The target is the Gnk2-homologous domain of putative cysteine-rich repeat secretory protein 20 from Arabidopsis thaliana.

Target sequence: YLQHKCIVSEGKYQPGSVYEKNLNIIIRASSAGDFRSGFDLVFRGKGSNFVTLMYQCRGDSYWSRCRSCYTTALSALRKRCSRNKGGIIWYDQCLMEISSIRN

Starting minibinder sequence: SLKRVLKIIKIYLNALANAEKKFSKKIKKKAKKADSEDDKEQIKNLKKNFKRGQKHSFEFMGEMLKNA

Here is the predicted structure of the unmutated complex.
Amino acid sequence: YLQHKCIVSEGKYQPGSVYEKNLNIIIRASSAGDFRSGFDLVFRGKGSNFVTLMYQCRGDSYWSRCRSCYTTALSALRKRCSRNKGGIIWYDQCLMEISSIRN
Amino acid sequence: SLKRVLKIIKIYLNALANAEKKFSKKIKKKAKKADSEDDKEQIKNLKKNFKRGQKHSFEFMGEMLKNA
């Protein structure tokens, strides 16, 4: 862990909302992806329910290290920025961002 | 320490360059398949989000240097 930022200007989402459903869908999709490339961008929804998840591992991070960093980063970001629509977290091995649309 | 911070920044500049290359490739592929106004708006929003994310990472590196 190096640092995180909760993007307060993007607001919060409510439990059970369409935004939360979309977020959970993209989390499942990125978790099932191929960590060998060390990058993924997944997204879902429209307007106020649009959500993106992007991660990038170090260029020298093997797929198991990248997956481990992804798992750790996701858990920490969701805990540290609870129900924030947007947040970003930085680790030695990877970075992760979840974000929405801001007009 | 300053040495540790400079090492982390070097690693991150490389990681951000790799992320930009892979993002651009994915967006170019999506742009070739885009045939609706919804698809075009989606690409615009993805580009906007990526630019903001990179700005956050540069600000993070600047803060590390300031505090080193």
């Amino acid at each position: 862990y190096l640092q995180h930022k909760c993007i307060v200007s993007e607001g919060k989402y409510q439990p059970g909302s369409v935004y939360e459903k979309n977020l959970n869908i993209i989390i499942r999709a990125s978790s099932a992806g191929d960590f060998r490339s060390g990058f993924d961008l997944v997204f879902r929804g429209k307007g106020s329910n649009f959500v993106t998840l992007m991660y990038q591992c170090r260029g020298d991070s093997y797929w198991s290290r990248c997956r481990s960093c992804y798992t750790t980063a996701l858990s920490a970001l969701r805990k540290r920025c609870s129900r924030n629509k947007g947040g970003i977290i930085w680790y030695d091995q990877c970075l992760m961002e979840i974000s929405s649309i801001r007009n | 320490s300053l040495k540790r911070v400079l090492k982390i920044i070097k690693i991150y500049l490389n990681a951000l360059a790799n992320a930009e290359k892979k993002f651009s490739k994915k967006i170019k592929k999506k742009a070739k398949k885009a045939d609706s106004e919804d698809d075009k708006e989606q690409i615009k929003n993805l580009k906007k989000n990526f630019k903001r994310g990179q700005k956050h990472s540069f600000e993070f590196m600047g803060e590390m240097l300031k505090n080193a």

Every structure here is computed, and every effect on binding comes from a calculated interface score rather than an experiment.

## Variant 1: Tyr12 and Gln42

What happens if we change Tyr12 to Phe in the binder's first helix and Gln42 to Ile in its second? The variant is inferior by the score, so the starting design remains the incumbent, our best so far. Phe12 still lies against target Trp90 and Leu95 but lacks the hydroxyl that bonded to the backbone of Tyr91 and Cys94. Ile42 keeps the contact with target Phe43. Either substitution could be responsible.

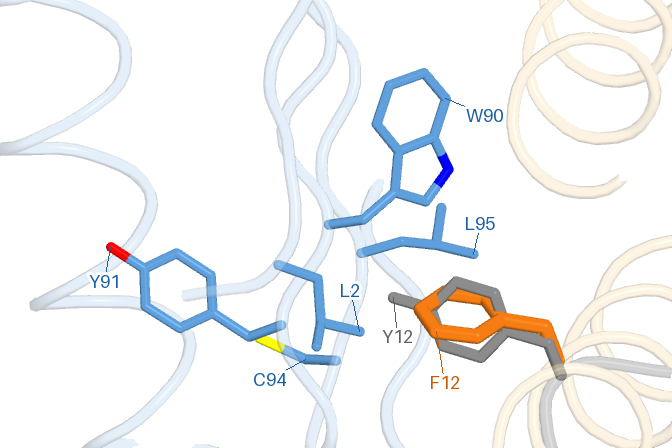
Tyr12 to Phe near target Trp90, Tyr91 and Cys94, with the old side chain gray, the new one orange and target residues blue. The close-ups each come from a single predicted structure, whose polar contacts are dashed; a bond that most other predictions lack is treated as absent in the text.

## Variant 2: Ala19 and Ser57

How about Ala19 to Gln with Ser57 to Val, one on each helix? Predicted binding is far weaker. Ala19 sat against target Phe39 and Gln56, and Ser57 hydrogen-bonded to target Trp90. These small residues may occupy tight spaces, but the variant cannot be placed reliably enough to tell.

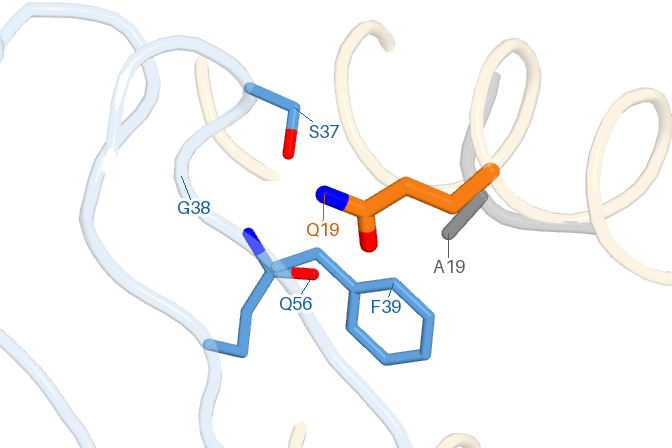
Ala19 to Gln near target Phe39 and Gln56, with the old binder laid onto the new pose.

## Variant 3: Asn49

What does Asn49 to Ala, in the second helix, do alone? It makes the design far inferior by the score. Asparagine hydrogen-bonded to target Ser99 and the backbone of Ser100, whereas alanine offers only nonpolar contact with target Leu41, Thr52 and Ile101. This incumbent seems to depend on a polar link to that edge of the site.

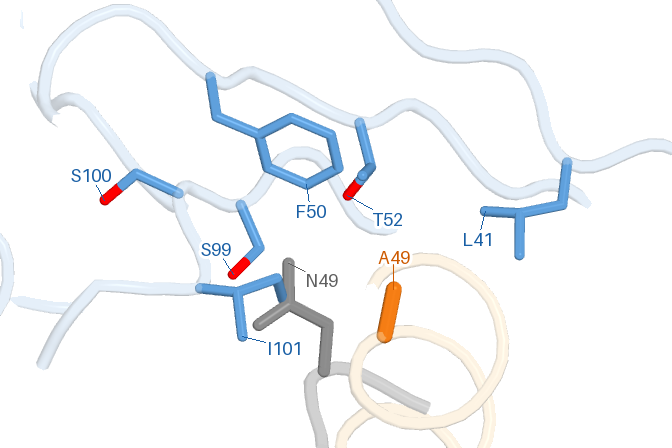
Asn49 to Ala beside target Thr52, Ser99, Ser100 and Ile101.

## Variant 4: Ala15 and Phe60

Where would you rank Ala15 to Tyr with Phe60 to Met? The pair is probably inferior by the score. Ala15, on the first helix, hardly reached the target; tyrosine meets its Cys57, Arg58 and Leu95 and bonds to the backbone from Asp92 to Cys94. Met60 keeps target Gln3 and Trp90 but gives up Leu2. Added contacts need not mean a better design.

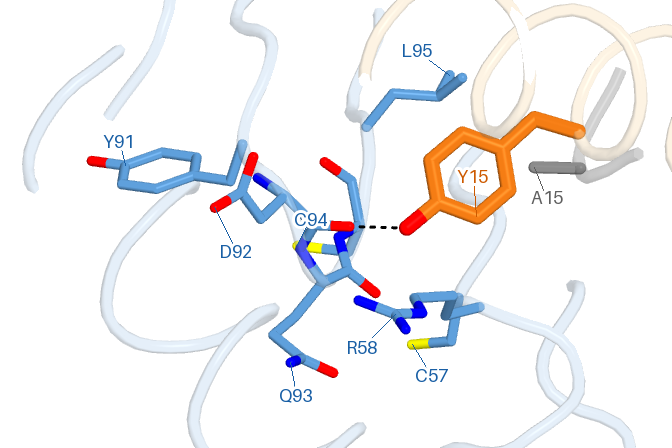
Ala15 to Tyr among target Cys57, Arg58, Asp92, Cys94 and Leu95.

## Variant 5: Asn14 and Phe60

And if we combine Asn14 to Ser with Phe60 to Val? This variant is predicted to bind far more weakly, and its position on the target is uncertain. Asn14 had no consistent partner, while Phe60, late in the second helix, covered target Leu2, Gln3 and Trp90. Losing that broad ring is the likelier cause, though it is not tested alone.

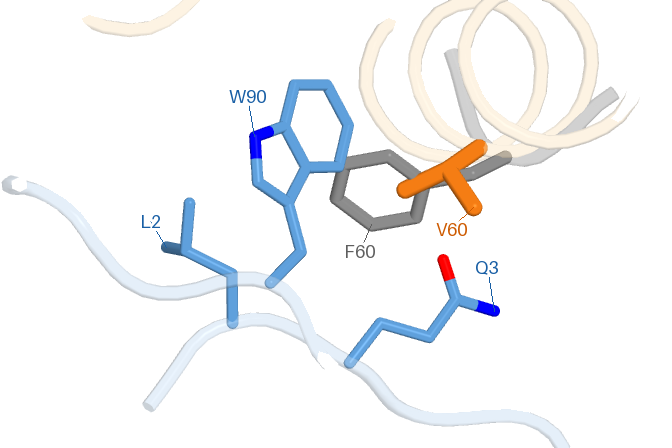
Phe60 to Val beside target Leu2, Gln3 and Trp90.

## Variant 6: Asn45

What follows from Asn45 to Met in the second helix? The model predicts weaker binding. Methionine touches target Phe50 and Ile101 just as asparagine did, so its greasier chain finds no new partner. One turn away, binder Asn49 loses its hydrogen bond to target Ser99, which may contribute.

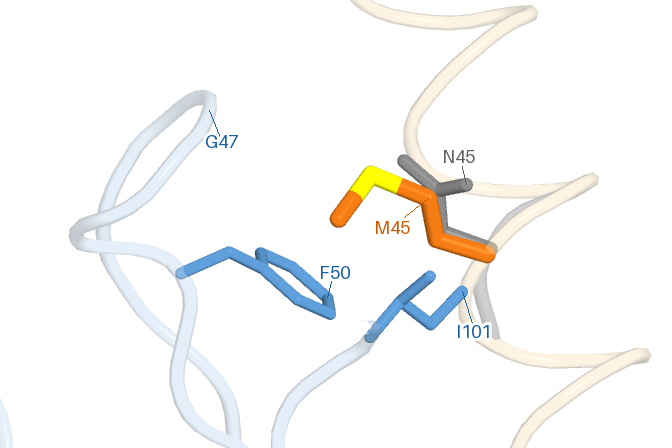
Asn45 to Met beside target Phe50 and Ile101.

## Variant 7: Ile11

How does the first helix take a new charge, Ile11 to Lys? The score is about level, and the incumbent stays. Lysine keeps isoleucine's contact with target Arg58 and adds a salt bridge to target Asp60. It also brings its positive charge close to that arginine, so attraction and repulsion plausibly cancel.

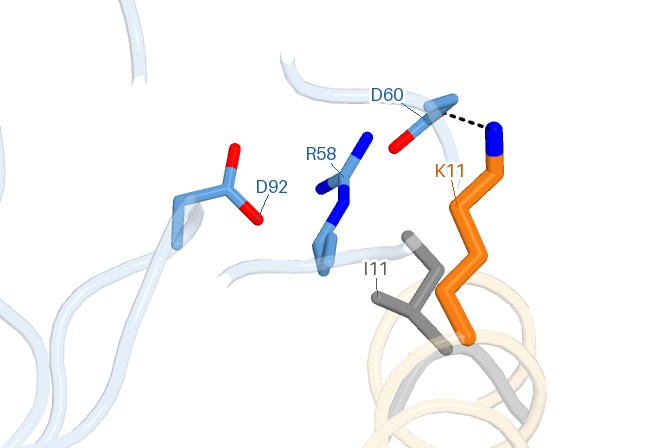
Ile11 to Lys near target Arg58, Asp60 and Asp92.

## Variant 8: Lys30 and Asn49

What do you expect from Lys30 to Leu with Asn49 to Ser? Predicted binding is essentially unchanged, and neither is kept. Leu30, on the first helix, rests on target Phe43 as lysine did. Ser49 loses the bond to the target's Ser100 backbone but preserves the one to Ser99. Set beside alanine, this suggests that the Ser99 link is the valuable one.

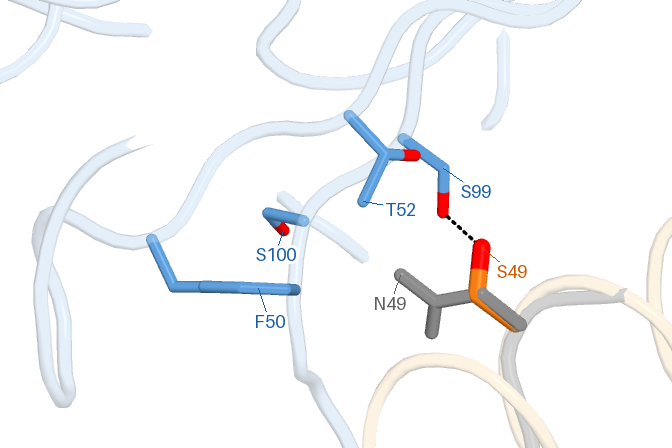
Asn49 to Ser beside target Ser99 and Ser100.

## Variant 9: Asn49

What of Asn49 to Gly? By the score, it is far inferior. With no side chain, the residue loses its hydrogen bonds and only grazes target Glu97 and Ile101. Binder Arg52 also lets go of the target's Ser100 backbone. Glycine's tendency to loosen helices may add to the cost.

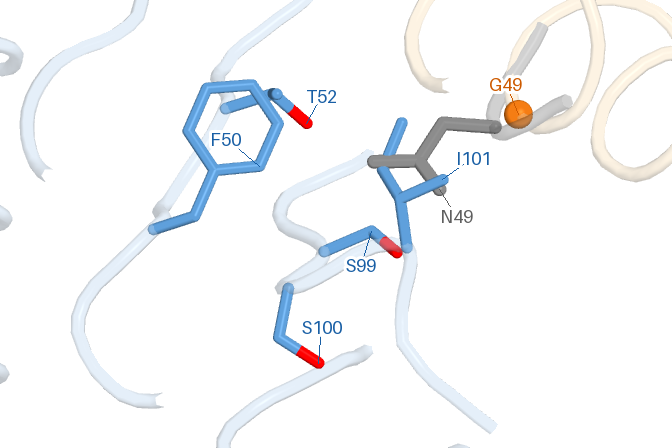
Asn49 to Gly near target Ser99, Ser100 and Ile101.

## Variant 10: Gln42 and Asn49

How does Gln42 to Asn fare alongside Asn49 to Ala? The variant is predicted to bind more weakly than the incumbent. The shorter Asn42 still reaches target Phe43. Ala49 touches target Thr52 and Ile101 but again cannot bond to Ser99, the likeliest source of the decline.

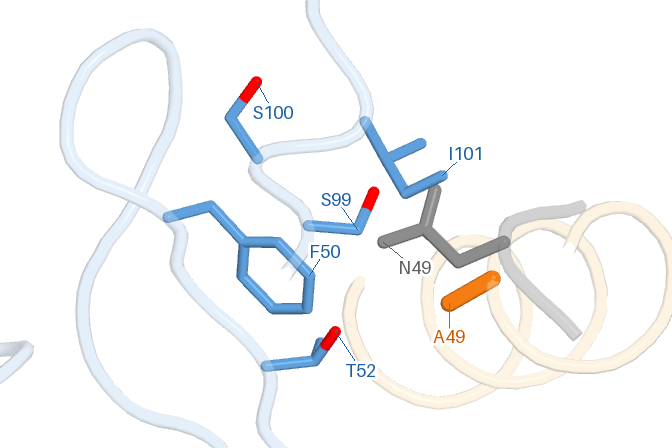
Asn49 to Ala near target Thr52, Ser99 and Ile101.

## Variant 11: Arg52 and Gly53

What comes of changing neighbours in the second helix, Arg52 to Gln and Gly53 to Leu? The result is superior by the score and becomes the incumbent. Arg52 made a salt bridge with target Glu10 and a bond to the Ser100 backbone. Glutamine, both donor and acceptor, hydrogen-bonds to target Glu10, Glu97 and Ser99 while touching Ile7 and Ile101.

Where glycine made scant contact, Leu53 lies against target Ile88, Leu95 and Glu97. Both the polar network and the filled hydrophobic space could help, and we cannot divide the credit.

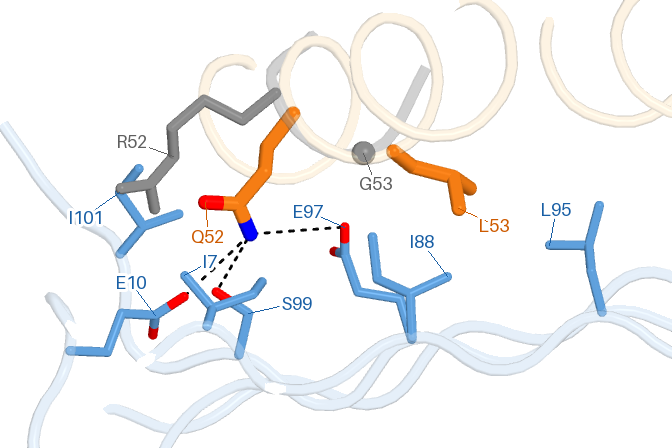
Arg52 to Gln and Gly53 to Leu among target Glu10, Ile88, Leu95, Glu97 and Ser99.

## Variant 12: Leu46 and Lys48

On this new incumbent, what do Leu46 to Met and Lys48 to Ile do? Together they weaken predicted binding. Met46 holds target Leu41 and Phe43 but loses target Phe50. Lys48 stretched along target Ile101, Arg102 and Asn103, whereas the shorter isoleucine merely brushes Ile101. Either loss could loosen this part of the second helix.

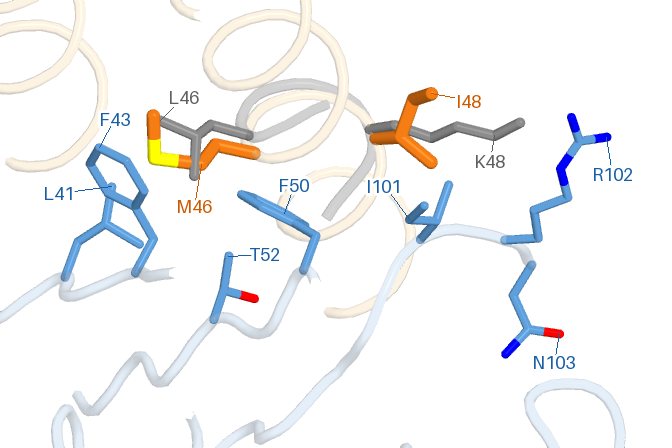
Leu46 to Met and Lys48 to Ile near target Leu41, Phe43, Phe50, Ile101 and Arg102.

## Variant 13: Leu46 and Ser57

Where does Leu46 to Tyr with Ser57 to Ile land? It is far inferior by the score. Tyr46 retains target Phe50 but leaves Leu41 and Phe43. Ile57 cannot make serine's hydrogen bond to target Trp90 and meets Met54 and Leu95 instead. The whole binder shifts, suggesting that at least one larger side chain does not fit the earlier arrangement.

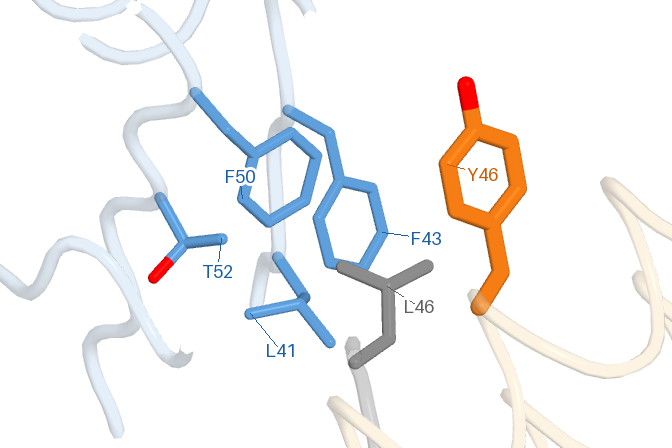
Leu46 to Tyr near target Leu41, Phe43 and Phe50.

## Variant 14: Asn18 and His56

What is the effect of Asn18 to Thr with His56 to Gln? The score hardly moves, so the incumbent stands. Thr18, on the first helix, makes fuller contact with target Gln56. On the second, the binder's new glutamine keeps histidine's partners, target Lys5, Ile88 and Trp90, and adds a hydrogen bond to Lys5. These gains bring no evident benefit.

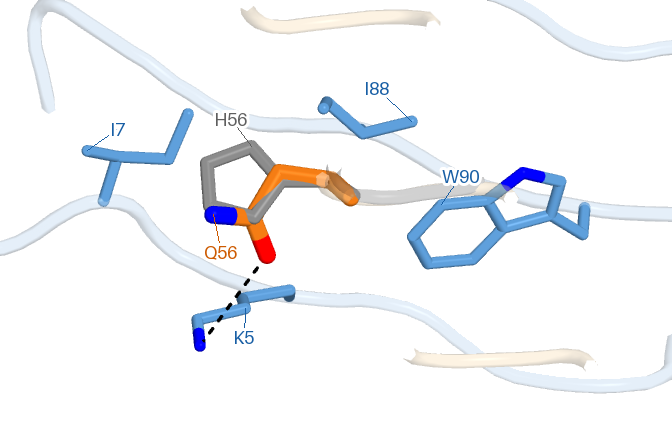
His56 to Gln beside target Lys5, Ile88 and Trp90.

## Variant 15: Ala15 and Asn49

How would you call Ala15 to Met with Asn49 to Ala? This variant is predicted to bind more tightly, and both substitutions carry forward. Where Ala15 scarcely met target Gln56, flexible methionine spreads across Gln56, Cys57, Arg58, Cys94 and Leu95.

Ala49 gives up its hydrogen bonds and makes only glancing contact. That substitution was costly earlier, but binder Gln52 now bonds to target Ser99 and may make Asn49 dispensable. Alternatively, Met15 may simply outweigh the loss.

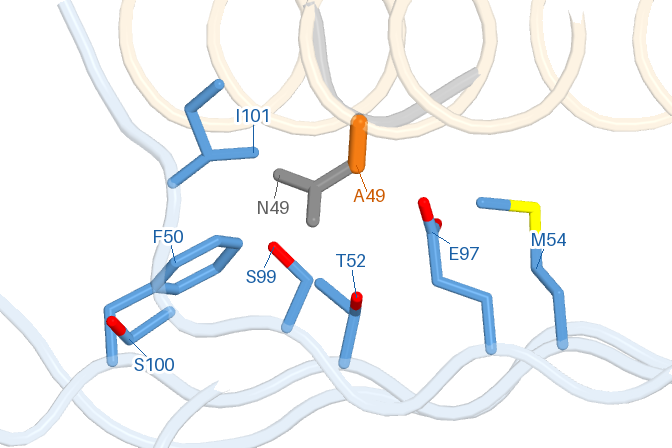
Asn49 to Ala near target Thr52, Glu97, Ser99 and Ile101.

## Variant 16: Met15 and Lys30

What if the first helix takes Met15 to Trp and Lys30 to Val? Much weaker binding is predicted. Val30 keeps the contact with target Phe43. Trp15 exchanges target Gln56 and Cys57 for Asp92 and Gln93, while binder Ile8 and Ile11 lose their contacts with target Leu2 and Arg58, respectively. The rigid ring may be displacing its neighbours, though valine could share the blame.

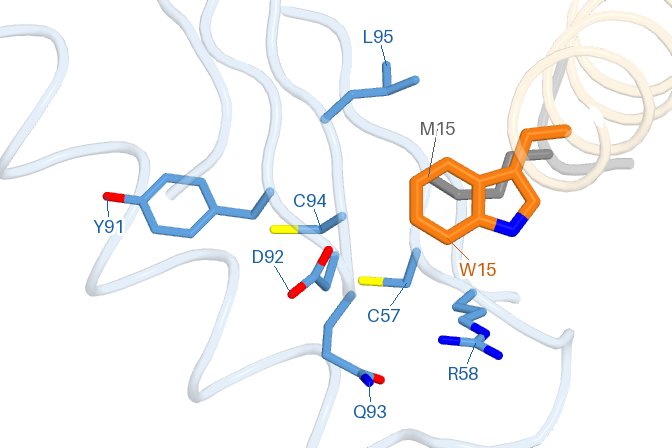
Met15 to Trp among target Cys57, Arg58, Asp92, Gln93 and Leu95.

## Variant 17: Tyr12

What does Tyr12 to Leu do by itself? It is slightly superior by the score and joins the incumbent. Leucine keeps target Leu2 and Trp90 but gives up Leu95 and the backbone bonds to Tyr91 and Cys94. Binder Leu16 now reaches target Leu95, and Ile11 meets target Asp92, perhaps because the helix settles closer. The hydroxyl appears dispensable here, so we should hesitate to blame its loss for the first variant's result.

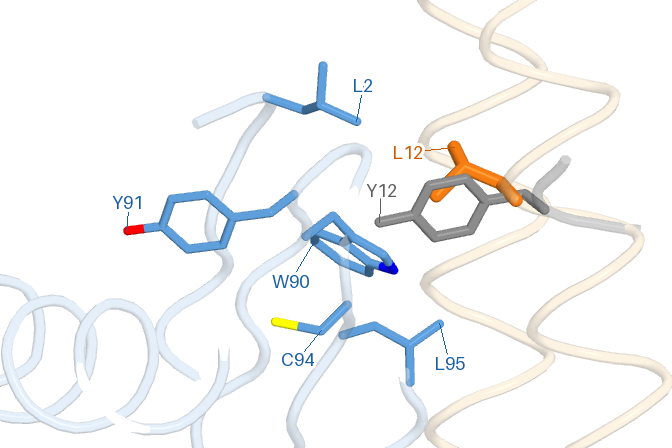
Tyr12 to Leu near target Leu2, Trp90 and Leu95.

## Variant 18: Lys22 and Lys48

How do Lys22 to Val and Lys48 to Glu compare with the incumbent? They roughly tie by the score and are not adopted. Val22 maintains the first helix's contact with target Phe39. Glu48 replaces a bond to the backbone of target Arg102 with a salt bridge to its side chain. Binder Asn45 meanwhile loses target Arg102 and Asn103, possibly offsetting any gain.

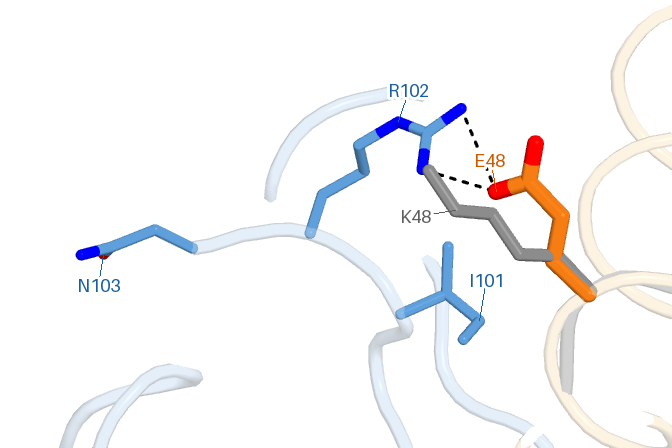
Lys48 to Glu beside target Ile101, Arg102 and Asn103.

## Variant 19: Asn45 and Phe50

What about Asn45 to Leu with Phe50 to Leu, both in the binder's second helix? The variant is predicted to bind slightly more weakly and is set aside. Leu45 touches target Phe50 and Ile101 but lacks the amide that bonded to the Asn103 backbone. Leu50 only skims target Met54, which the larger ring contacted. Either loss could explain the dip.

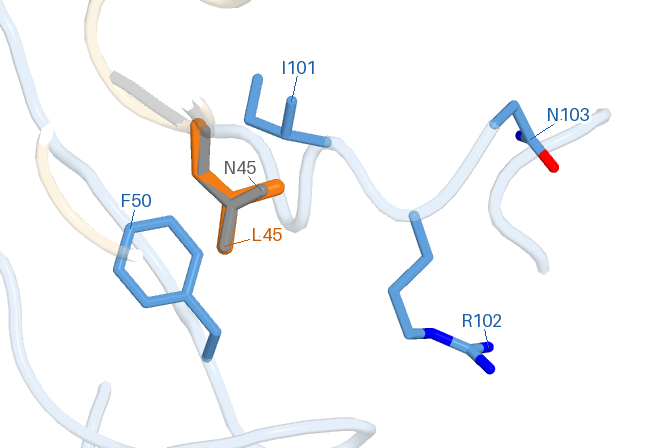
Asn45 to Leu near target Phe50, Ile101 and Asn103.

## What the predictions favor

The best design is variant 17, far superior to the start by the score and confidently modelled at its interface. It carries Tyr12 to Leu, Ala15 to Met, Asn49 to Ala, Arg52 to Gln and Gly53 to Leu.

Final sequence: SLKRVLKIIKILLNMLANAEKKFSKKIKKKAKKADSEDDKEQIKNLKKAFKQLQKHSFEFMGEMLKNA

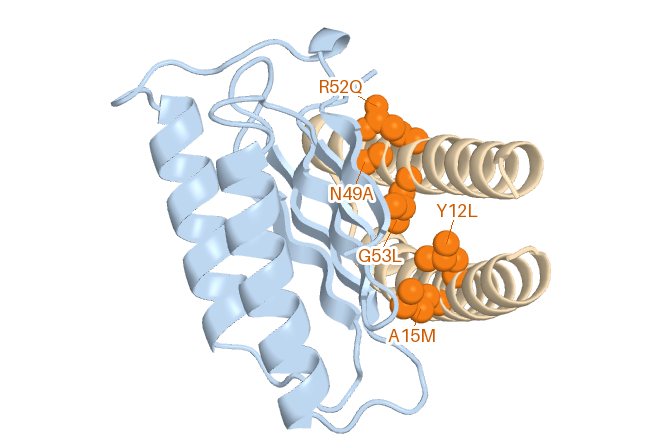
The final complex, with the target pale blue, the binder pale orange and side chains that differ from the start as orange spheres.

So what does this target want? The predictions favor hydrophobic side chains of fitting size on both binder helices. Leu12 and Phe60 cover target Leu2 and Trp90, Met15 and Leu53 converge on target Leu95, and Leu46 sits among target Leu41, Phe43 and Phe50. Small residues appear to suit binder positions 19 and 57, where alanine nestles against target Phe39 and Gln56 and serine bonds to target Trp90.

At the polar edge, they favor a hydrogen-bond partner for target Ser99. Asparagine or serine at binder position 49 can serve, as can Gln52, which also engages target Glu10 and Glu97. Polar side chains at binder positions 45 and 48 seem to suit the target's terminal loop.

The predictions argue against stripping position 49 of its hydrogen bonds without compensation, placing large aromatics at 15 or 46, enlarging 19 or 57, and removing the ring at 60. Most of these warnings rest on paired substitutions, so they are firmer for the combinations than for any single residue.